# Designing a minibinder against a Hoeflea rhodanese domain

A loop phenylalanine is the landmark of this site on a rhodanese domain-containing protein from Hoeflea. Beside it runs a helix with a largely hydrophobic face and an acidic residue toward each end. Everything said here about structures and binding comes from computation rather than measurement.

Target sequence: MSQNHNQTSISPVDLANEPDRWIVIDVRKPTARLASGLAMPGAVWRHPFDAANWADAYRGMRVAVCCVHGHEVSQAVRGFMADTGIEAVIVEGGFEAWKAAGLPVTPVERADV

Starting binder, 69 residues: PSPPLRRAVERVLARYVPDPRQARLMFDFAMSSRRFLRRVRERGAEGGDEATVDELVRDFLAHLDEGDD

Folding the sequences together gives this model.
């Protein structure tokens, strides 16, 4: 099996095709999440500015982090996780790309853990 | 970003963010922030001028919730 040891991102379609193989962490800022009102089904929300406190729980897991556009917030959170030895990938294009691909969404109150 | 800039940002963050892990997280946010890095360029602080980097980092920390997501 070819392992993707250097993978830093995953497309929404690829993520949706392997839902049981990934832990998805929604790292959108609260205001962006509230304004959308929607989330990826099964995603766990974690505050992006609190990653120093929550990231260790995901060590050794197959983690995808998702923000609004896949640019700054998820890249920063992934960068922090990598700097502390925790592997993670970003969701390419963020939640907006997930929606644009026509993939399922759920209200944020049902997505919370 | 240049090594002198990275070192200056790290030093300044340590000044304002007492927890080292939180300071590292804020460093990663600053290095991924197009707005922060643009302001570094606009102020000519790519070489890590401490006084200028201090001002930019304080502004960055004060406006964390306002940046692009």
């Amino acid at each position: 099996m070819s392992q993707n040891h250097n993978q830093t991102s995953i497309s929404p379609v690829d993520l949706a095709n392997e839902p049981d193989r990934w832990i998805v962490i929604d790292v959108r800022k609260p205001t962006a999440r509230l304004a959308s009102g929607l989330a990826m089904p099964g995603a766990v929300w974690r505050h992006p500015f609190d990653a120093a406190n929550w990231a260790d729980a995901y060590r050794g897991m197959r983690v995808a982090v998702c923000c609004v556009h896949g640019h700054e917030v998820s890249q920063a959170v992934r960068g922090f996780m990598a700097d502390t030895g925790i592997e993670a990938v970003i969701v390419e294009g963020g939640f907006e790309a997930w929606k644009a691909a026509g993939l399922p969404v759920t209200p944020v109150e049902r997505a919370d853990v | 970003p240049s090594p002198p800039l990275r070192r200056a940002v790290e030093r300044v963050l340590a000044r304002y963010v007492p927890d080292p892990r939180q300071a590292r997280l804020m460093f990663d946010f600053a290095m991924s922030s197009r707005r922060f890095l643009r302001r570094v360029r606009e102020r000519g602080a790519e070489g890590g001028d401490e006084a200028t980097v201090d001002e930019l980092v304080r502004d960055f920390l004060a406006h964390l919730d306002e940046g692009d997501d």

The binder's second helix lay across the site, with Leu25 and Phe29 against that landmark, the target's Phe49. Its C-terminal tail reached the target's Lys29. A script chose the substitutions, all in the binder, and each trial was built on and compared with the incumbent, the best design so far.

## The binder's tail and the target's Lys29 loop

Trial 1 changed aspartate 68 to proline and aspartate 69 to glutamine, and my one-word summary of the prediction would be: better. Asp68 had sat near the target's Glu72, acid beside acid. Pro68 rested against that glutamate and hydrogen-bonded through its backbone to the target's Lys29. Gln69 gave up Asp69's hydrogen bonds to the target backbone for one to the target's Thr31. Relief of charge repulsion plausibly helped, though neither substitution was tested alone. Both were carried forward.

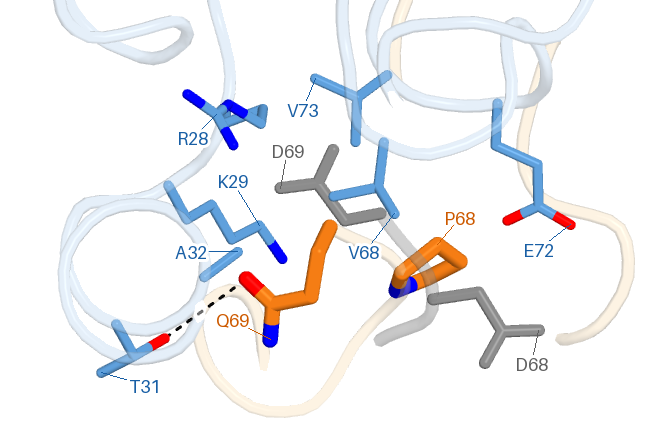
Aspartate 68 to proline and aspartate 69 to glutamine near the target's Lys29, Thr31 and Glu72, with old side chains gray, new ones orange and target residues blue. Each close-up shows one of several predicted models, with close polar atoms joined by dashes; some don't hold up in repeat predictions, and the text doesn't count them.

Upon changing phenylalanine 29 to valine and proline 68 to tyrosine in trial 2, the complex was predicted to form far less readily. The binder could not be placed reliably. Its Phe29 had lain among the target's Pro48, Phe49, Val73, Ala76 and Val77, and valine is probably too small to span them, although the tail change may also have contributed.

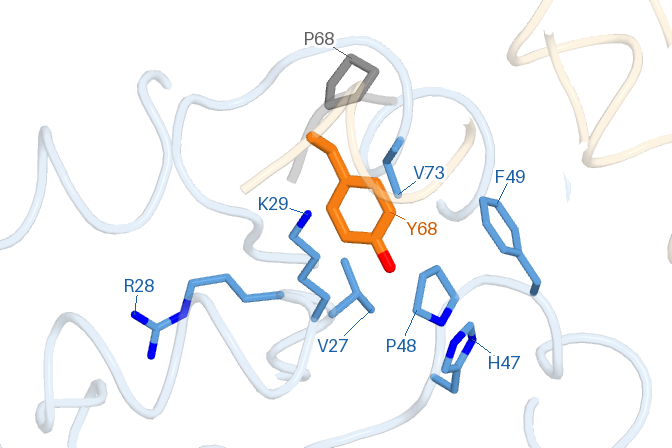
Proline 68 to tyrosine, with the target's Lys29, Phe49 and Val73.

## Helix 2 and the target's hydrophobic face

In trial 3, with arginine 24 to tyrosine and proline 68 to alanine, the modelled interaction was weakened. Tyr24 still touched the target's Phe80 and Asp83 and reached Thr84, but lost arginine's salt bridge to Asp83. Ala68 kept proline's contacts, while the neighboring tail residues rearranged around the target's Lys29. Either the lost charge pair or a looser tail could be responsible.

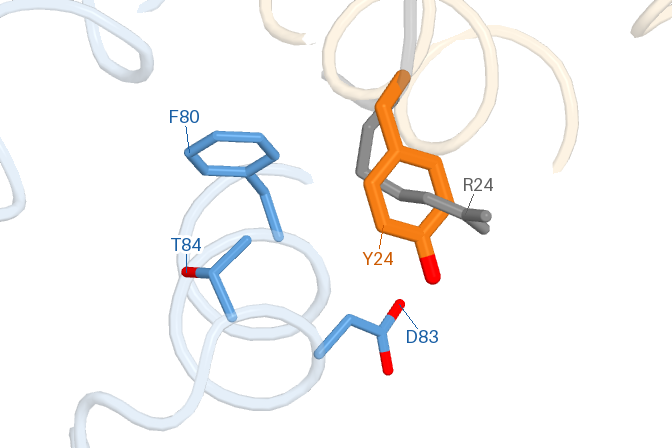
Arginine 24 to tyrosine, with the target's Phe80, Asp83 and Thr84.

Predicted affinity following arginine 21 to tyrosine and phenylalanine 29 to tyrosine, in trial 4, turned out far lower. Arg21 had made a salt bridge with the target's Asp56 and a hydrogen bond to the Ala52 backbone; Tyr21 merely leaned on the target's Thr84. Tyr29 hydrogen-bonded to the target's Pro48 backbone but lost Val77. Burying a hydroxyl is costly, and one new bond may not have paid for that and the missing arginine.

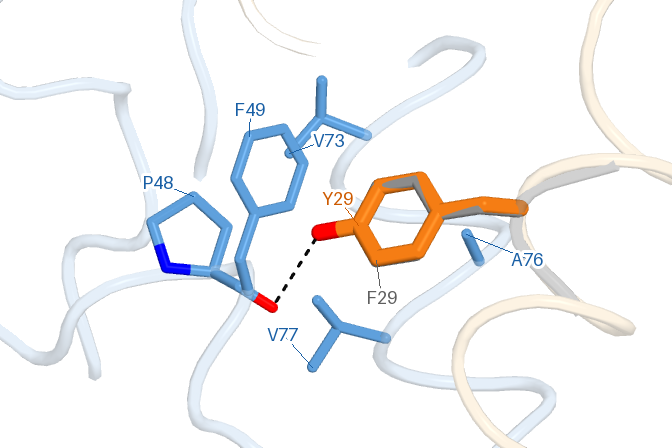
Phenylalanine 29 to tyrosine among the target's Pro48, Phe49, Val73, Ala76 and Val77.

Trial 5 combined leucine 25 to phenylalanine with serine 33 to proline, and the modelled variant bound far less favorably than the incumbent. No trustworthy arrangement emerged. Leu25 had fitted between the target's Phe49, Ala51 and Phe80, where a rigid ring may be too bulky. Ser33 had only grazed the target's Glu72, but proline could have distorted the binder's turn there.

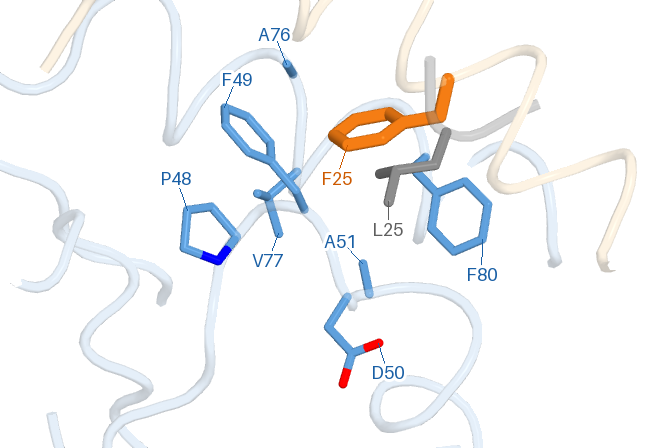
Leucine 25 to phenylalanine, with the target's Phe49, Ala51 and Phe80.

For trial 6, leucine 25 to isoleucine with proline 68 to histidine, the computed verdict was much worse. Again the binder's placement was uncertain. Isoleucine is as large and greasy as leucine but branches next to the backbone, so shape may matter between the target's two phenylalanines. The loss of the binder's Pro68 is an equally possible cause.

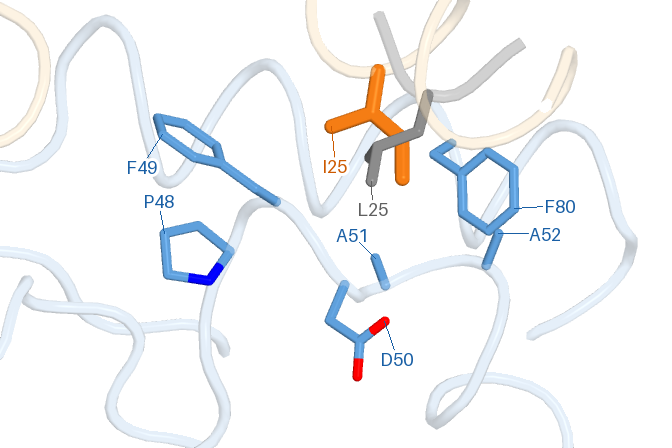
Leucine 25 to isoleucine, with the target's Phe49, Ala51 and Phe80.

## The tail and the edges of the site

With aspartate 65 to histidine and glutamine 69 to tyrosine in trial 7, the complex was expected to form much less readily. His65 made fuller contact with the target's Phe49 than aspartate had. Tyr69, however, left glutamine's place by the target's Lys29, Thr31, Ala32 and Val68 and moved to Val73. The binder's Leu64 and Pro68 both lost their backbone bonds to the target's Lys29, suggesting that the tail had been displaced.

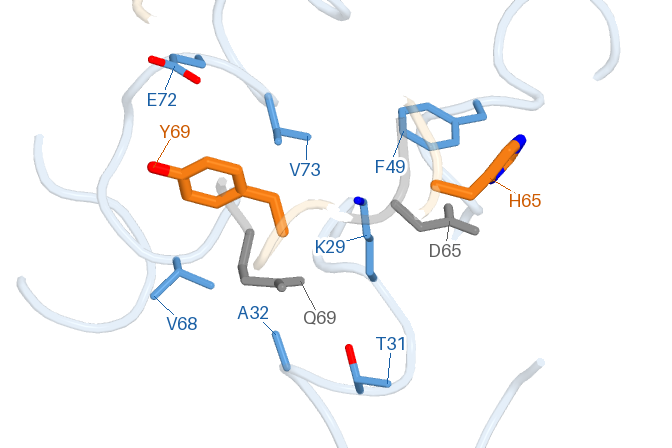
Aspartate 65 to histidine and glutamine 69 to tyrosine, with the target's Lys29, Thr31, Phe49 and Val73.

In the trial 8 variant, arginine 24 to lysine plus aspartate 65 to leucine, the predicted interaction was greatly weakened. Lys24 preserved the salt bridge to the target's Asp83, and Leu65 settled against the target's Phe49. Elsewhere, the binder's Asp28 slipped off the target's Gly79, and its Gln69 off the target's Lys29. Such small changes don't explain so large a drop.

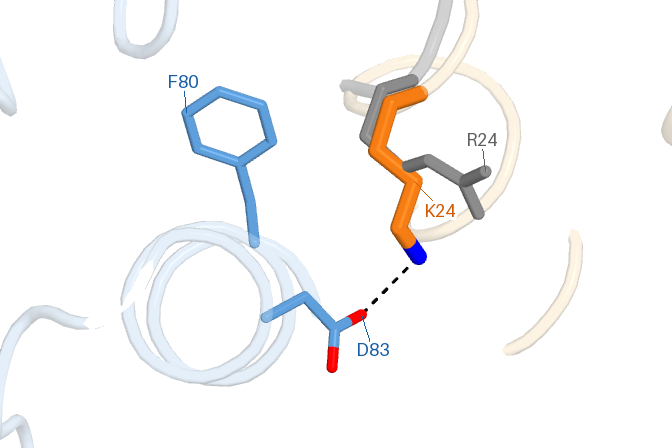
Arginine 24 to lysine, with the target's Phe80 and Asp83.

After serine 33 to asparagine and glutamine 69 to methionine in trial 9, computed affinity came out far lower. Asn33 stayed as peripheral as serine had been. Met69 lost the hydrogen bond to the target's Thr31 and only skimmed the surrounding residues. I suspect this exposed position suits a polar amide better than a hydrophobic chain of similar length.

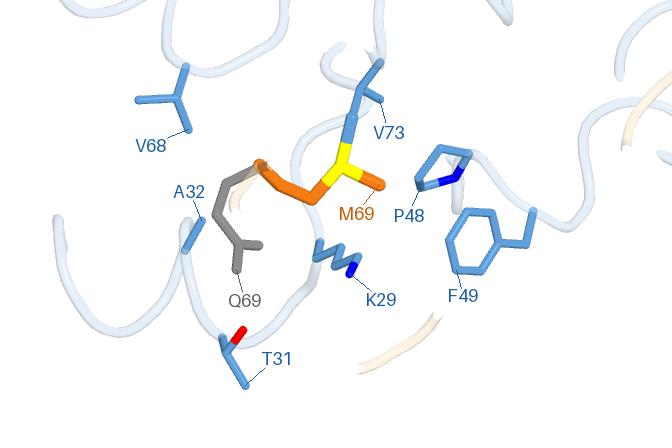
Glutamine 69 to methionine, with the target's Lys29, Thr31, Ala32 and Val68.

Trial 10, serine 33 to lysine with proline 68 to isoleucine, was modelled as binding much less favorably than the incumbent. Lys33 made no salt bridge with the target's nearby Glu72. Ile68 shifted from that glutamate toward the target's Phe49 and Val73. It kept its backbone bond to the target's Lys29, and the binder's Asp65 gained one, but Leu64 and Gly67 lost theirs. Proline may have been holding the tail in a useful shape.

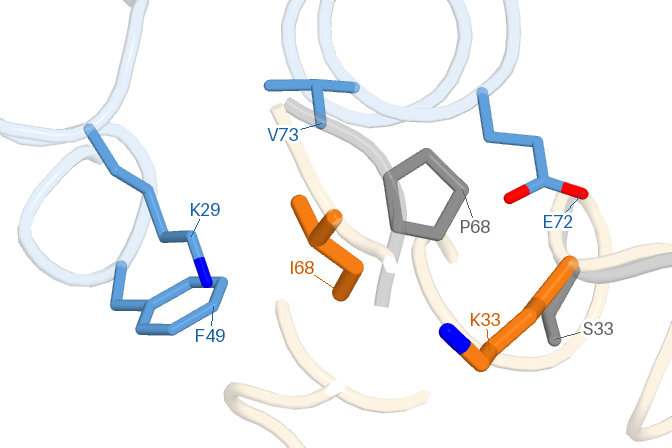
Serine 33 to lysine and proline 68 to isoleucine, with the target's Lys29, Phe49, Glu72 and Val73.

Trial 11 took proline 68 to valine and glutamine 69 to tyrosine, and I'd sum up the prediction as far worse. Val68 found no consistent partner, while Tyr69 exchanged glutamine's contacts for a backbone bond to the target's Lys29. The binder's Leu64 and Gly67 let go of that lysine, so the tail again seemed to have lost its seating.

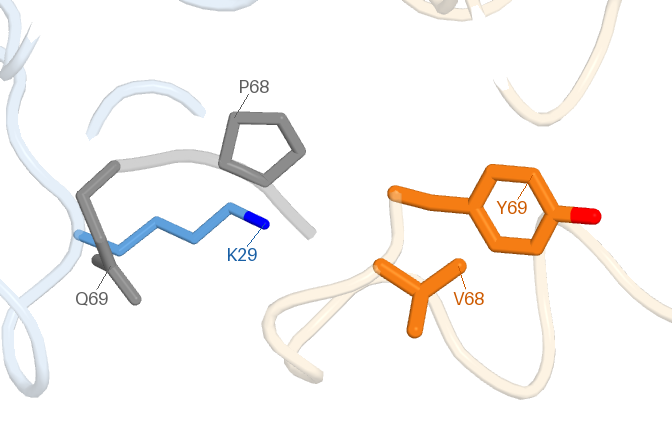
Proline 68 to valine and glutamine 69 to tyrosine by the target's Lys29, with the old binder superimposed on the new pose.

## Around the target's Phe49

Upon arginine 24 to tryptophan and phenylalanine 29 to tyrosine in trial 12, the modelled complex formed far less readily. No dependable structure was obtained. Tryptophan could not keep the salt bridge to the target's Asp83, and tyrosine again brought a hydroxyl to a hydrophobic patch. The shared Tyr29 makes it a suspect here and in trial 4, without proving the case.

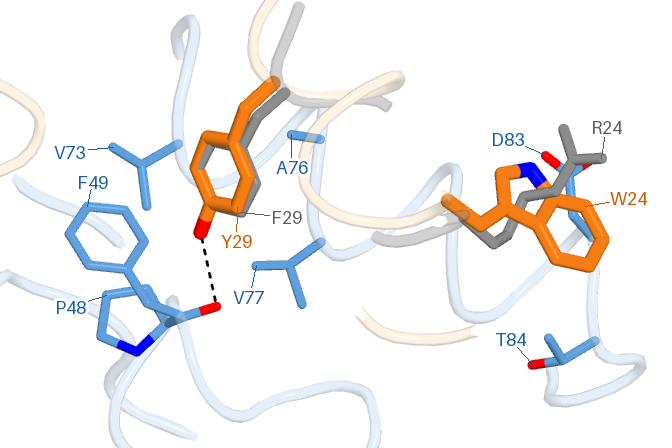
Arginine 24 to tryptophan and phenylalanine 29 to tyrosine, with the target's Phe49, Val77 and Asp83.

With leucine 25 to glutamine and phenylalanine 29 to tyrosine in trial 13, the computed interaction was severely weakened. The binder's position was again unresolved. Both central side chains facing the target's Phe49 had become more polar, and such groups must shed water to enter a mostly nonpolar surface, probably for little return.

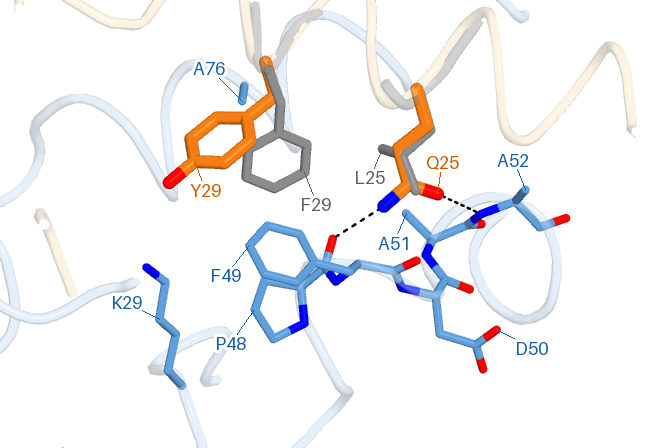
Leucine 25 to glutamine and phenylalanine 29 to tyrosine, with the target's Pro48, Phe49 and Ala51.

Expected affinity following glutamine 22 to arginine and aspartate 65 to alanine, in trial 14, was lower. Arg22 kept glutamine's hydrogen bond to the target's Phe49 backbone, and Ala65 remained marginal. The losses were indirect: the binder's Phe29 left the target's Val77, and its Gln69 left the target's Lys29. Why they moved is unclear.

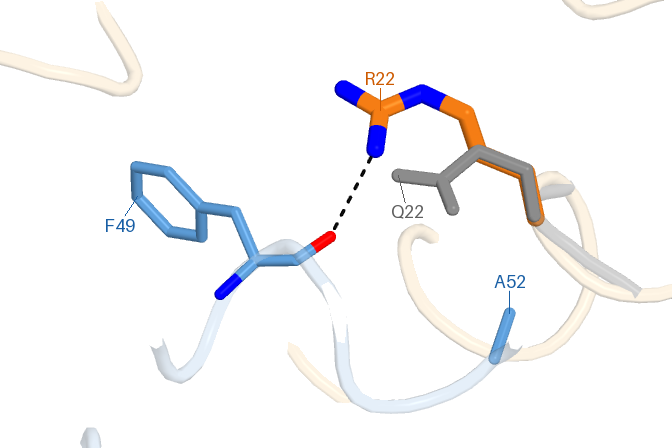
Glutamine 22 to arginine, with the target's Phe49 and Ala52.

In trial 15, phenylalanine 29 to isoleucine with leucine 64 to glycine gave a variant predicted to bind far less favorably than the incumbent. It had no well-defined bound position. Both original side chains had touched the target's Phe49, so shrinking them presumably stripped its cover from two directions. Glycine would also make the tail floppier.

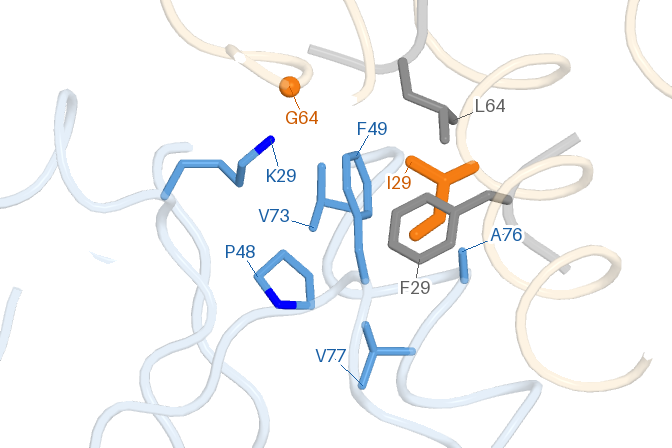
Phenylalanine 29 to isoleucine and leucine 64 to glycine, with the target's Lys29, Phe49 and Val77.

## The target's Phe80 helix and neighboring loops

If I had to give the prediction for trial 16, glutamine 22 to valine with aspartate 28 to leucine, in a word, it'd be neutral. Val22 lost the hydrogen bond to the target's Phe49 backbone. Leu28 covered the target's Ala76, Gly79 and Phe80 as aspartate had, dropping a hydrogen bond to the Phe80 backbone but also the repulsion with Asp83. Gains and losses may have cancelled, and the incumbent stayed.

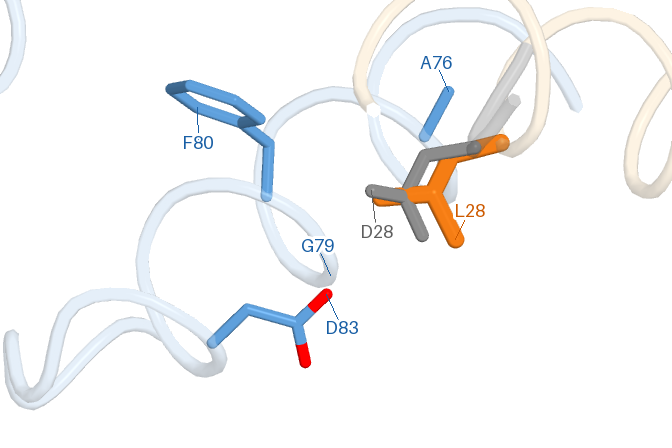
Aspartate 28 to leucine, with the target's Ala76, Gly79, Phe80 and Asp83.

After leucine 64 to alanine and glutamine 69 to asparagine in trial 17, the complex was computed to form much less readily. Ala64 retained both of leucine's target partners, albeit with less surface to offer. Asn69 made only a backbone-to-backbone bond with the target's Lys29, losing Thr31, Ala32 and Val68. An amide one carbon shorter may simply not reach.

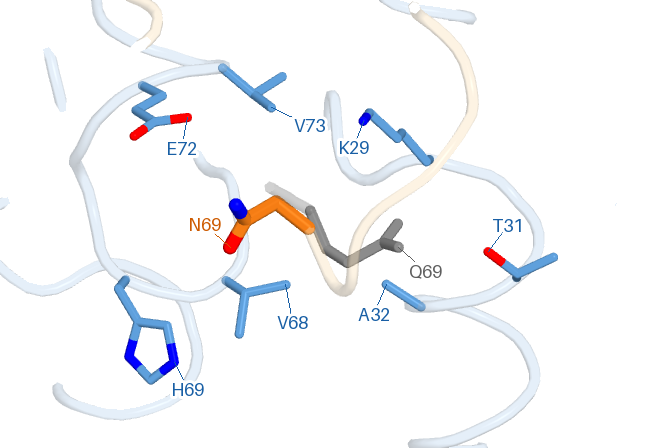
Glutamine 69 to asparagine, with the target's Lys29, Thr31, Ala32 and Val68.

In trial 18, leucine 25 to valine with leucine 64 to phenylalanine, the modelled interaction was sharply weakened. Val25 still touched the target's Phe49 and Phe80 but traded Ala51 for Ala52. Phe64 stayed against the target's Phe49 yet lost the backbone bond to Lys29. An underfilled center and a shifted tail are both plausible causes.

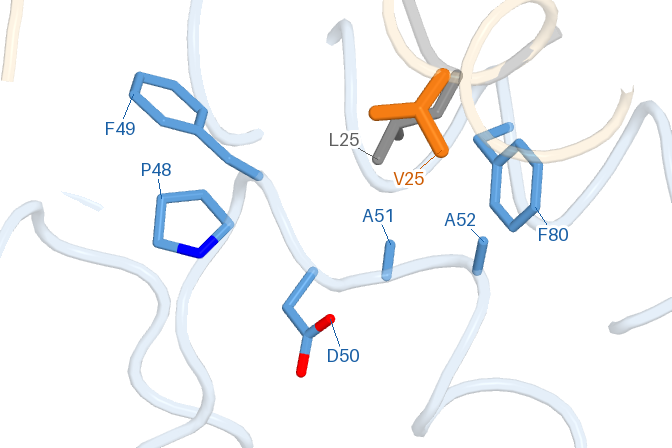
Leucine 25 to valine, with the target's Phe49, Ala51, Ala52 and Phe80.

Following arginine 24 to methionine and aspartate 28 to histidine in trial 19, predicted affinity turned out higher. Met24 gave up the salt bridge to the target's Asp83 but stayed against Phe80, a reasonable partner for a flexible nonpolar chain. His28 kept aspartate's contacts with the target's Ala76, Gly79 and Phe80, and hydrogen-bonded to the Gly79 backbone and to Asp83 itself. Turning a repulsion into a hydrogen bond likely helped and may have made the arginine dispensable, though the pair was never separated. Both were kept.

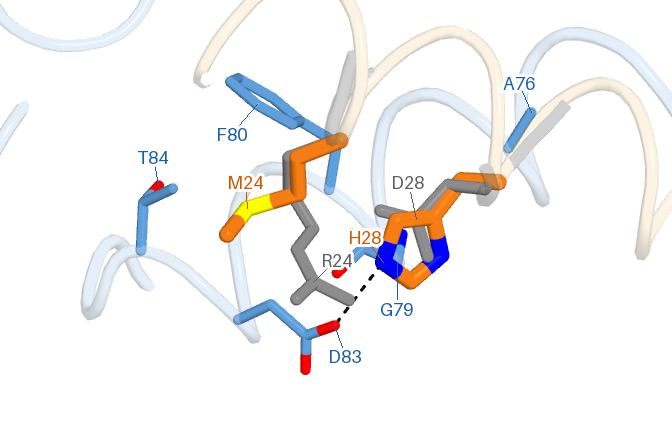
Arginine 24 to methionine and aspartate 28 to histidine, with the target's Gly79, Phe80 and Asp83.

## What the target wants from a binder

The best design was that of trial 19, carrying Met24, His28, Pro68 and Gln69. It was predicted to be far better than the start, with a confidently modelled interface.

Final binder: PSPPLRRAVERVLARYVPDPRQAMLMFHFAMSSRRFLRRVRERGAEGGDEATVDELVRDFLAHLDEGPQ

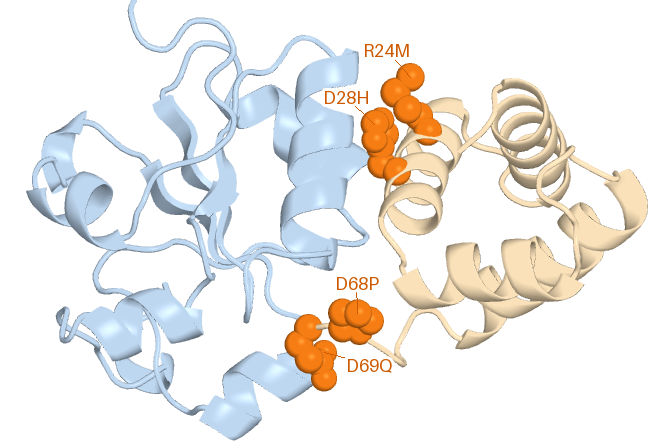
The whole final complex, with the target pale blue, the binder pale orange and side chains that differ from the start as orange spheres.

Every trial made two substitutions, so preferences at single positions are inferences. At the center, the predictions favor the binder's Leu25 between the target's Phe49 and Phe80, and its Phe29 in the patch running from the target's Pro48 to Val77. Every variant that changed either did far worse, whether the replacement was smaller, larger, differently branched or more polar.

Around that core, they favor partners for the target's acids: the binder's Arg21 for Asp56, His28 for Asp83 and Arg34 for Glu72, although Arg34 was never varied. The binder's Met24 offers a nonpolar contact to the target's Phe80, and its Gln22 a hydrogen bond to the target's Phe49 backbone.

In the tail, they favor Leu64 and Pro68, whose backbones hold the target's Lys29, and Gln69 lying against the target's Ala32 and Val68. The things to avoid are acidic side chains facing the target's Glu72 or Asp83, polar groups in the hydrophobic center, and tail substitutions that gain a greasy contact while loosening the hold on the target's Lys29.